# Reworking a minibinder against a mushroom gamma-glutamylcyclotransferase

The target is gamma-glutamylcyclotransferase from Agaricus bisporus.

Target sequence: MMFHHRQVYMGYGSNLMRRQMNTHAPDNQFIGLAFIEGWKWIISRRGYANVIPSPGDVVYGLVYTVSSSDEANLDAFEGVPNMYSKFYLNITMGTQEKPGTRHRSLLYIDVNSKVPAPAPQEYIDRINEGIEDCRKAGMPESYIEEYLRVFIPPPADA

Starting binder: MSEKEKELREFFKLLIEAAKVNGDFPKTKEEFLKSAKYMAKKVGLTPEEVYEIFLKVVKEEGEEV

Here is the predicted structure of the unmutated complex.
Amino acid sequence: MMFHHRQVYMGYGSNLMRRQMNTHAPDNQFIGLAFIEGWKWIISRRGYANVIPSPGDVVYGLVYTVSSSDEANLDAFEGVPNMYSKFYLNITMGTQEKPGTRHRSLLYIDVNSKVPAPAPQEYIDRINEGIEDCRKAGMPESYIEEYLRVFIPPPADA
Amino acid sequence: MSEKEKELREFFKLLIEAAKVNGDFPKTKEEFLKSAKYMAKKVGLTPEEVYEIFLKVVKEEGEEV
């Protein structure tokens, strides 16, 4: 029996939409919901999700294991090295109210994109689809309202 | 020091604060350099120079005795 080397990856942007994740990283294995403390979710001036260091804040995301070829695809999608950088952070599975195990995970972070900005509508639509996948994984509604809805209006003018 | 280098140092100050909250620091120089090579390209430094800047900021923030 051979296990391929697999990378733990937490997505917090458009890869919250699992059907997009399945396109970009076809060998992915979904694990569940996780969070990191001391970080804050924004839409940057680039028009895409980013996370910035922010003590007192939290970021939730969806966690996968990915193959080496998946990781290469994600690197290309994230514009590594010129757009996003690869970071390795401890994530906590579950929620802040019911925290689980901790793991070392890959995240893609743009170190210089700290200024919030509006998202284009196409990206809003993708994040809204991703929010439904996050709800199924147990993402707190309070997180969606406090952090995501600042930038991502509900779908269909709801 | 360039504007990009000033921005990098400010980012590291915030990163260190976040790492204290999350219980999270690079476990080794090798682990840090995985991220540093991408950051270094953005600011026009070598990964080793970025690491040295990081260590200096850690000392200033974490070892203010």
């Amino acid at each position: 029996m051979m296990f391929h080397h697999r990378q733990v990856y937490m997505g917090y942007g458009s890869n919250l939409m699992r059907r997009q994740m399945n396109t970009h990283a076809p060998d992915n294995q979904f694990i569940g919901l996780a969070f990191i403390e001391g970080w804050k979710w924004i839409i940057s001036r680039r028009g895409y999700a980013n996370v910035i260091p922010s003590p007192g804040d939290v970021v939730y995301g969806l966690v996968y294991t990915v193959s080496s070829s998946d990781e290469a695809n994600l690197d290309a999608f994230e514009g590594v090295p010129n757009m996003y950088s690869k970071f390795y952070l401890n994530i906590t599975m579950g929620t802040q109210e019911k925290p689980g195990t901790r793991h070392r995970s890959l995240l893609y972070i743009d170190v210089n994109s700290k200024v919030p900005a509006p998202a284009p509508q196409e990206y809003i639509d993708r994040i809204n689809e991703g929010i439904e996948d996050c709800r199924k994984a147990g993402m707190p509604e309070s997180y969606i309202e406090e952090y995501l809805r600042v930038f991502i209006p509900p779908p269909a003018d709801a | 020091m360039s504007e990009k280098e000033k921005e990098l140092r400010e980012f590291f100050k915030l990163l260190i604060e976040a790492a204290k909250v999350n219980g999270d620091f690079p476990k080794t120089k090798e682990e840090f350099l995985k991220s540093a090579k991408y950051m270094a390209k953005k600011v026009g430094l070598t990964p080793e120079e970025v690491y040295e800047i990081f260590l200096k900021v850690v000392k200033e923030e974490g070892e203010e005795v």

Every structure and binding effect described here is computed rather than measured.

## F11M+E31Q

The binder's F11, in helix 1, rests against target P53, F87 and V111, while its E31, in helix 2, forms a salt bridge with target R104. Will the target be bound less tightly after F11M+E31Q?

Result: Yes, predicted binding is much weaker, and the starting design remains the running best.

The variant has no reliable placement on the target. Losing either the aromatic ring or the negative charge could be responsible.

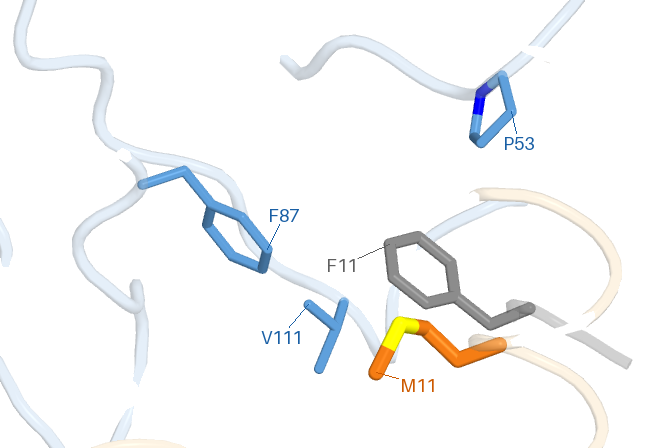
F11M near target P53, F87 and V111, with the old side chain gray, the new one orange and target residues blue. Only one of the repeated predictions is pictured each time, with dashes for its possible hydrogen bonds; only those that persist from model to model count as bonds in the text.

## F11L+N22G

Binder N22, at the end of helix 1, hydrogen-bonds to the backbone of target E37 and N90, and through its own backbone to target R102. F11 covers the target's hydrophobic patch around F87. Would F11L+N22G leave binding unaffected?

Result: No, predicted binding drops sharply.

No dependable complex emerges. Leucine may fill the patch poorly, and glycine has no side chain for hydrogen bonding, but their effects cannot be separated here.

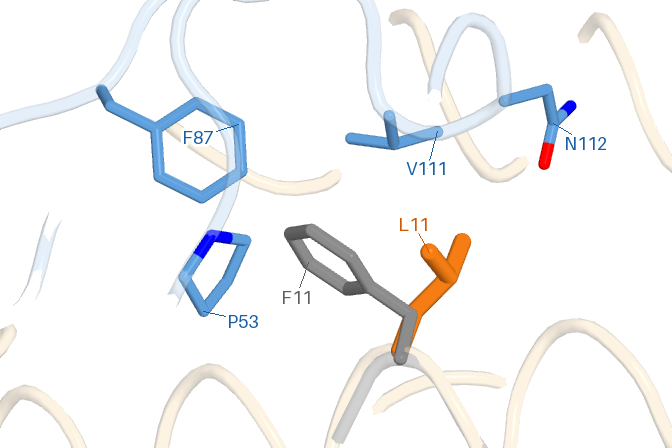
F11L, laid onto the earlier design's pose, beside target P53, F87, V111 and N112.

## P26Y+Y38H

P26, in the binder's loop, grazes target R104. Y38, in helix 2, lies against target V80, P81, S85 and K86. Is P26Y+Y38H at least as good as the running best?

Result: No, it is predicted to fall short.

Its position on the target is uncertain. The loop may lose proline's stiffness, or histidine may suit that surface less well than tyrosine.

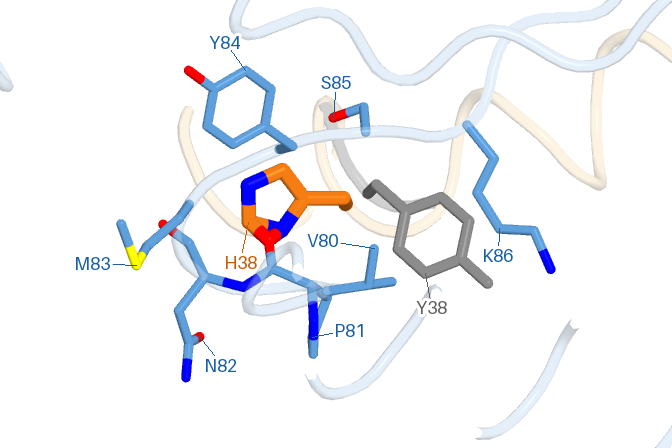
Y38H beside the target stretch from V80 to K86.

## F11Y+D24Q

The binder's loop residue D24 touches target L89, hydrogen-bonds to the backbone of target N90 and pairs with target R104. Binder F11 meets only nonpolar partners. Is F11Y+D24Q affinity-enhancing, affinity-reducing or neutral?

Result: Strongly affinity-reducing, by prediction.

The new contacts cannot be read reliably. Glutamine cannot keep the salt bridge, and tyrosine may push a hydroxyl into greasy surroundings.

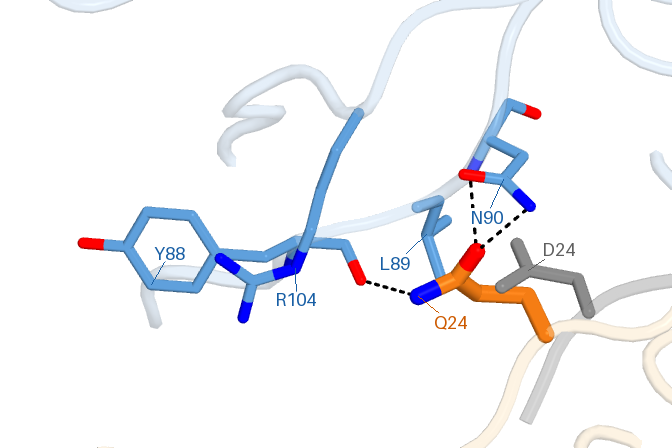
D24Q with target Y88, L89, N90 and R104.

## I16E+N22G

I16, in the binder's first helix, makes no lasting target contact, whereas N22 links target E37, N90 and R102. Would I16E+N22G outcompete the running best?

Result: No, it is expected to lose by a wide margin.

Neither variant containing N22G settles convincingly on the target, which casts suspicion on the glycine. I16E could also disturb the binder's own packing.

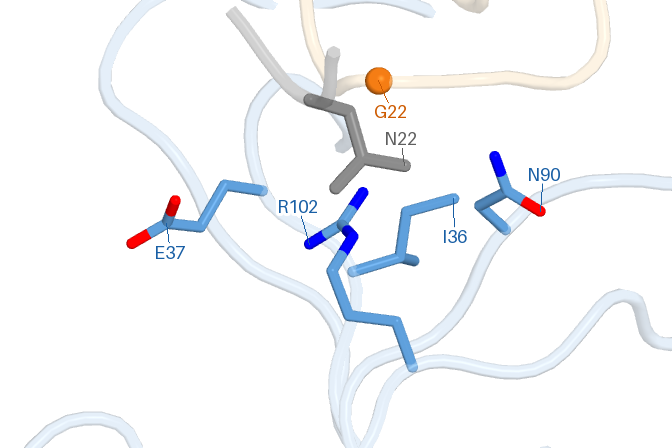
N22G among target I36, E37, N90 and R102.

## L15M+D24L

Binder L15, in helix 1, leans on the rings of target W39 and F87, and binder D24 holds target N90 and R104. What happens to binding with L15M+D24L?

Result: Computed binding decreases greatly.

There is no trustworthy bound structure. As with D24Q, the charge facing target R104 disappears, a plausible cost, though the more flexible methionine may contribute.

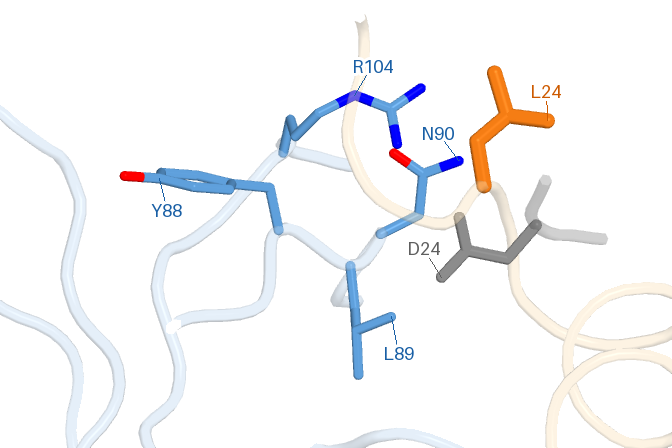
D24L next to target Y88, L89, N90 and R104.

## N22Q

The short amide of binder N22 reaches the backbone of target strand residues E37 and N90. Will the target be bound less tightly after N22Q?

Result: Yes, far less tightly in the prediction.

Glutamine keeps the amide and adds just one methylene group, yet the binder loses its well-defined placement. This lone replacement suggests that the hydrogen bonds depend on asparagine's exact reach.

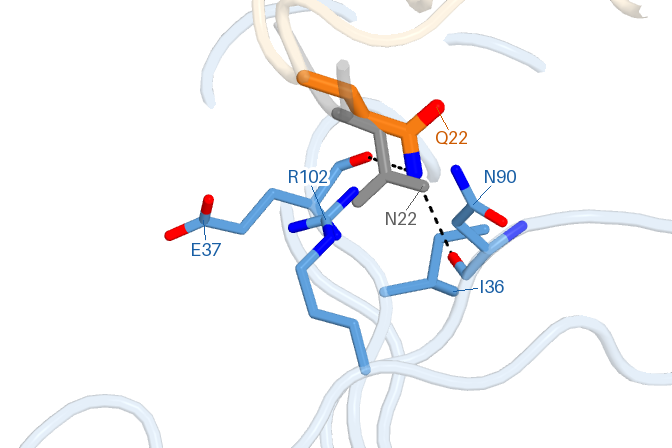
N22Q with target I36, E37, N90 and R102.

## F11Y+F25Q

The binder's F25, in the loop, hydrogen-bonds through its backbone to target R104, while F11 sits on target P53, F87 and V111. Is it true that F11Y+F25Q leaves binding unaffected?

Result: No, modelled binding falls steeply.

The bound arrangement is unresolved. Glutamine could in principle keep a backbone bond, so the tyrosine hydroxyl is again a suspect, although F25Q might reshape the loop.

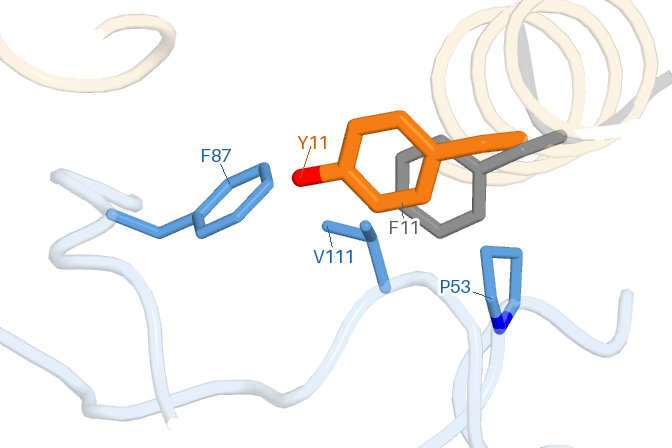
F11Y, laid onto the earlier design's pose, against target P53, F87 and V111.

## E17F

Binder E17, in helix 1, only brushes target P55. If the bar is matching the running best, does E17F clear it?

Result: No, its predicted binding falls short.

An aromatic ring can stack on proline, but no credible complex supports that here. The light original contact does not explain the loss.

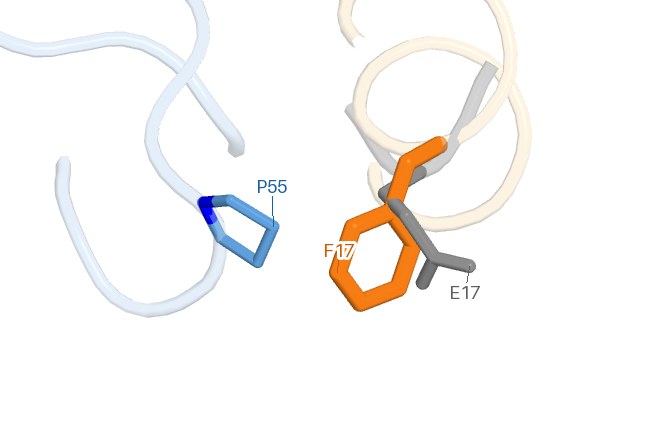
E17F beside target P55.

## L14K+N22L

In the binder's first helix, L14 touches target P53 and N22 bonds to the target backbone. Does L14K+N22L count as affinity-enhancing, affinity-reducing or neutral?

Result: Affinity-reducing, with a large predicted loss.

The variant finds no clear footing. Leucine is close to asparagine in size, but its side chain cannot hydrogen-bond, fitting the idea that position 22 needs both reach and polarity. Lysine's charge at a nonpolar contact may add to the damage.

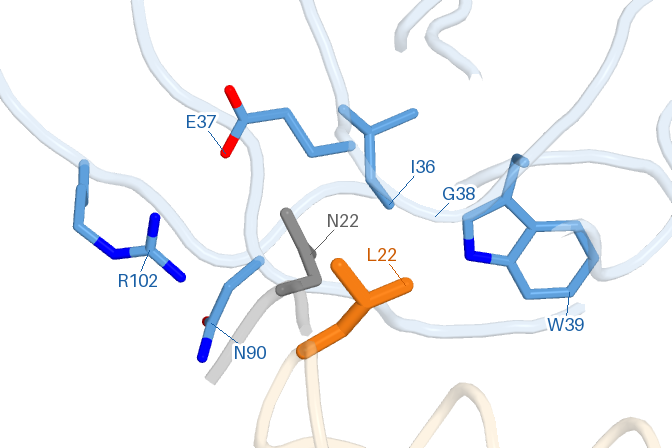
N22L amid target I36, E37, G38, W39, N90 and R102.

## F11V

The ring of binder F11 spans target P53, F87 and V111. Would F11V outcompete the running best?

Result: No, it is predicted to lose heavily.

This replacement alone leaves the binder without a reliable fit. Valine is probably too short, and it is less comfortable in a helix. Alongside the methionine, leucine and tyrosine variants, this suggests a preference for a large, flat, wholly nonpolar side chain.

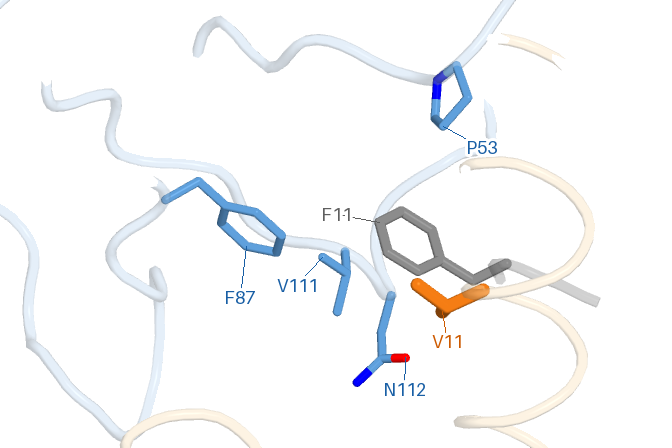
F11V facing target P53, F87, V111 and N112.

## G23K+K42N

The backbone of binder G23, in the loop, hydrogen-bonds to target N90. K42, in helix 2, bonds to the backbone of target M83 and forms a salt bridge with target D110, close to the target's positive R46. What happens to binding with G23K+K42N?

Result: Predicted binding increases, and this variant becomes the running best.

Binder K23 keeps the backbone bond to target N90 and adds one to target R102. Binder N42 trades lysine's contacts for a hydrogen bond to target N112. The gain may come from a better-anchored loop, from relieving repulsion with R46, or from both.

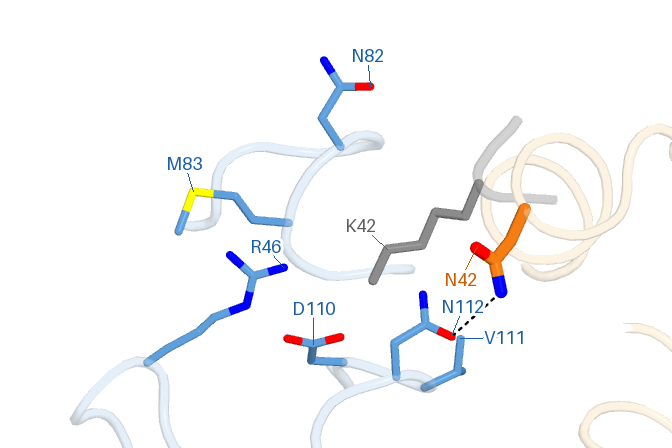
K42N with target R46, N82, M83, D110, V111 and N112.

## F25P+Y38G

In the new running best, binder F25 only skims target R104, and binder Y38 rests on target P81. Will the target be bound less tightly after F25P+Y38G?

Result: No, more tightly by prediction, and both replacements are carried forward.

Binder P25 nestles against target N90 and R104, while binder G38 hardly reaches P81. Nearby, binder S35 gains a backbone hydrogen bond to target S85, and binder K37 now meets P81. In exchange, binder A18 loses contact with target G38, and binder K23 loses its bond to N90.

Proline may brace the loop, and removing the bulky tyrosine may let helix 2 settle differently. Neither replacement can claim the credit alone.

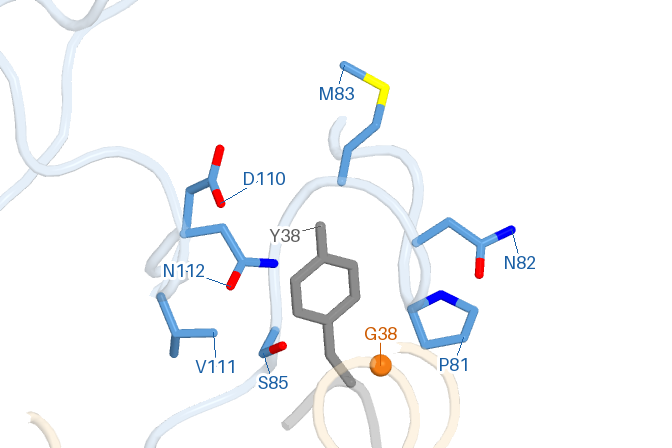
Y38G near target P81, N82, M83, S85, D110, V111 and N112.

## E31K

Binder E31, in helix 2, lies against target Y88 and pairs with target R104. Would E31K leave binding unaffected?

Result: No, computed binding drops drastically, so E31 stays.

No convincing complex remains. Reversing the charge probably turns attraction to R104 into repulsion, and the earlier loss with F11M+E31Q also fits a need for an acid here.

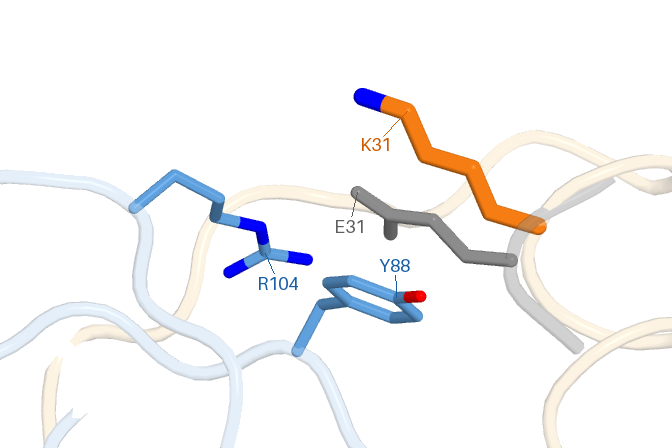
E31K, laid onto the earlier design's pose, by target Y88 and R104.

## K37P

Binder K37, in helix 2, leans on P81 in a target loop. Is K37P at least as good as the running best?

Result: Yes, it is predicted to surpass it, and becomes the new running best.

Binder P37 keeps the contact with P81. Elsewhere, binder D24 stops touching target L89, binder S35 loses its bond to target S85, and binder K27 approaches the like-charged target R104. These shifts do not explain the gain. Proline usually disrupts helices, but here it might favor a local shape that suits the target.

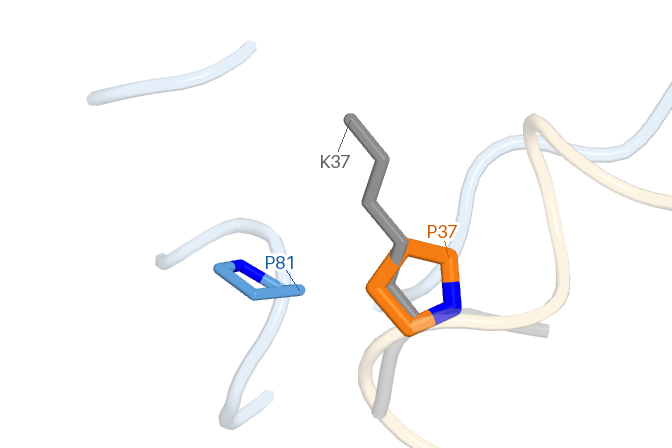
K37P against target P81.

## L15M+K23Y

Binder L15 sits on target W39 and F87, and the backbone of binder K23 hydrogen-bonds to target R102. Is L15M+K23Y affinity-enhancing, affinity-reducing or neutral?

Result: Severely affinity-reducing in the prediction, so neither replacement is kept.

The variant cannot be placed with confidence. Both variants containing L15M fare badly, hinting that leucine's branched shape matters, but tyrosine could equally upset the loop.

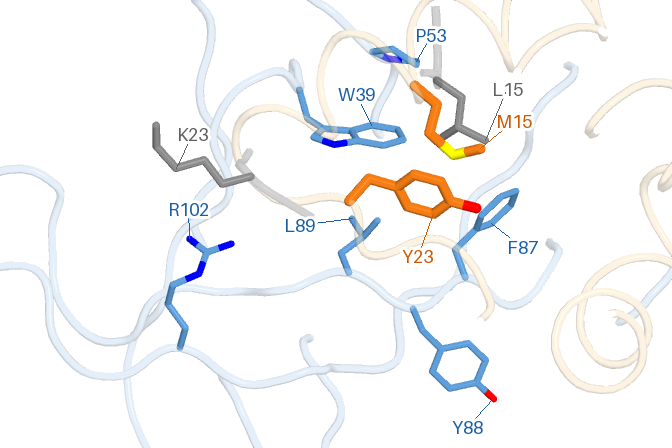
L15M+K23Y with target W39, P53, F87, Y88, L89 and R102.

## G23K+F25P+K37P+Y38G+K42N

The overall best design carries these replacements. It has a confidently modelled interface and is predicted to bind far better than the starting design.

Final binder: MSEKEKELREFFKLLIEAAKVNKDPPKTKEEFLKSAPGMAKNVGLTPEEVYEIFLKVVKEEGEEV

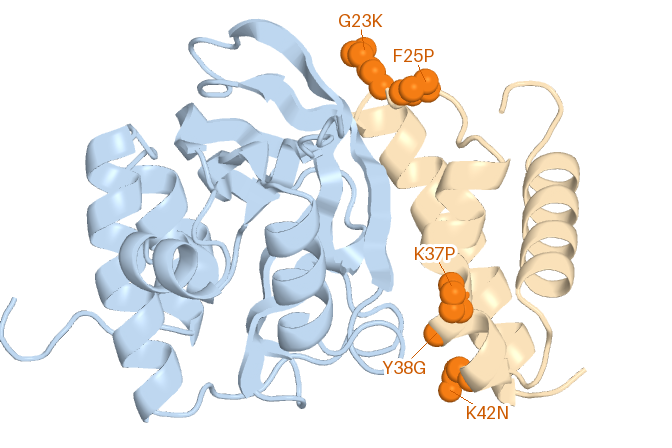
The final complex, with the target pale blue, the binder pale orange and side chains that differ from the start as orange spheres.

## What this target wants from a binder

The predictions favor a nonpolar face on helix 1, where binder F11, L14, L15 and A18 cover target W39, P53, F87 and V111. Phenylalanine is preferred at 11, while the case for the leucines rests on paired replacements. At the helix's end, asparagine at 22 appears to have the length and polarity to bond with the backbone of target E37 and N90.

They also favor acids at binder positions 24 and 31, both paired with target R104. Lysine at 23 with asparagine at 42, and proline at 25 with glycine at 38, are supported as pairs. Proline at 37, against target P81, helps as a single replacement once those pairs are present.

The clearest things to avoid, by prediction, are shrinking binder F11 to valine, lengthening N22, reversing the charge of E31 and, less severely, placing phenylalanine at 17. Removing the charge at 24 or putting methionine at 15 also looks risky, though neither is tested alone.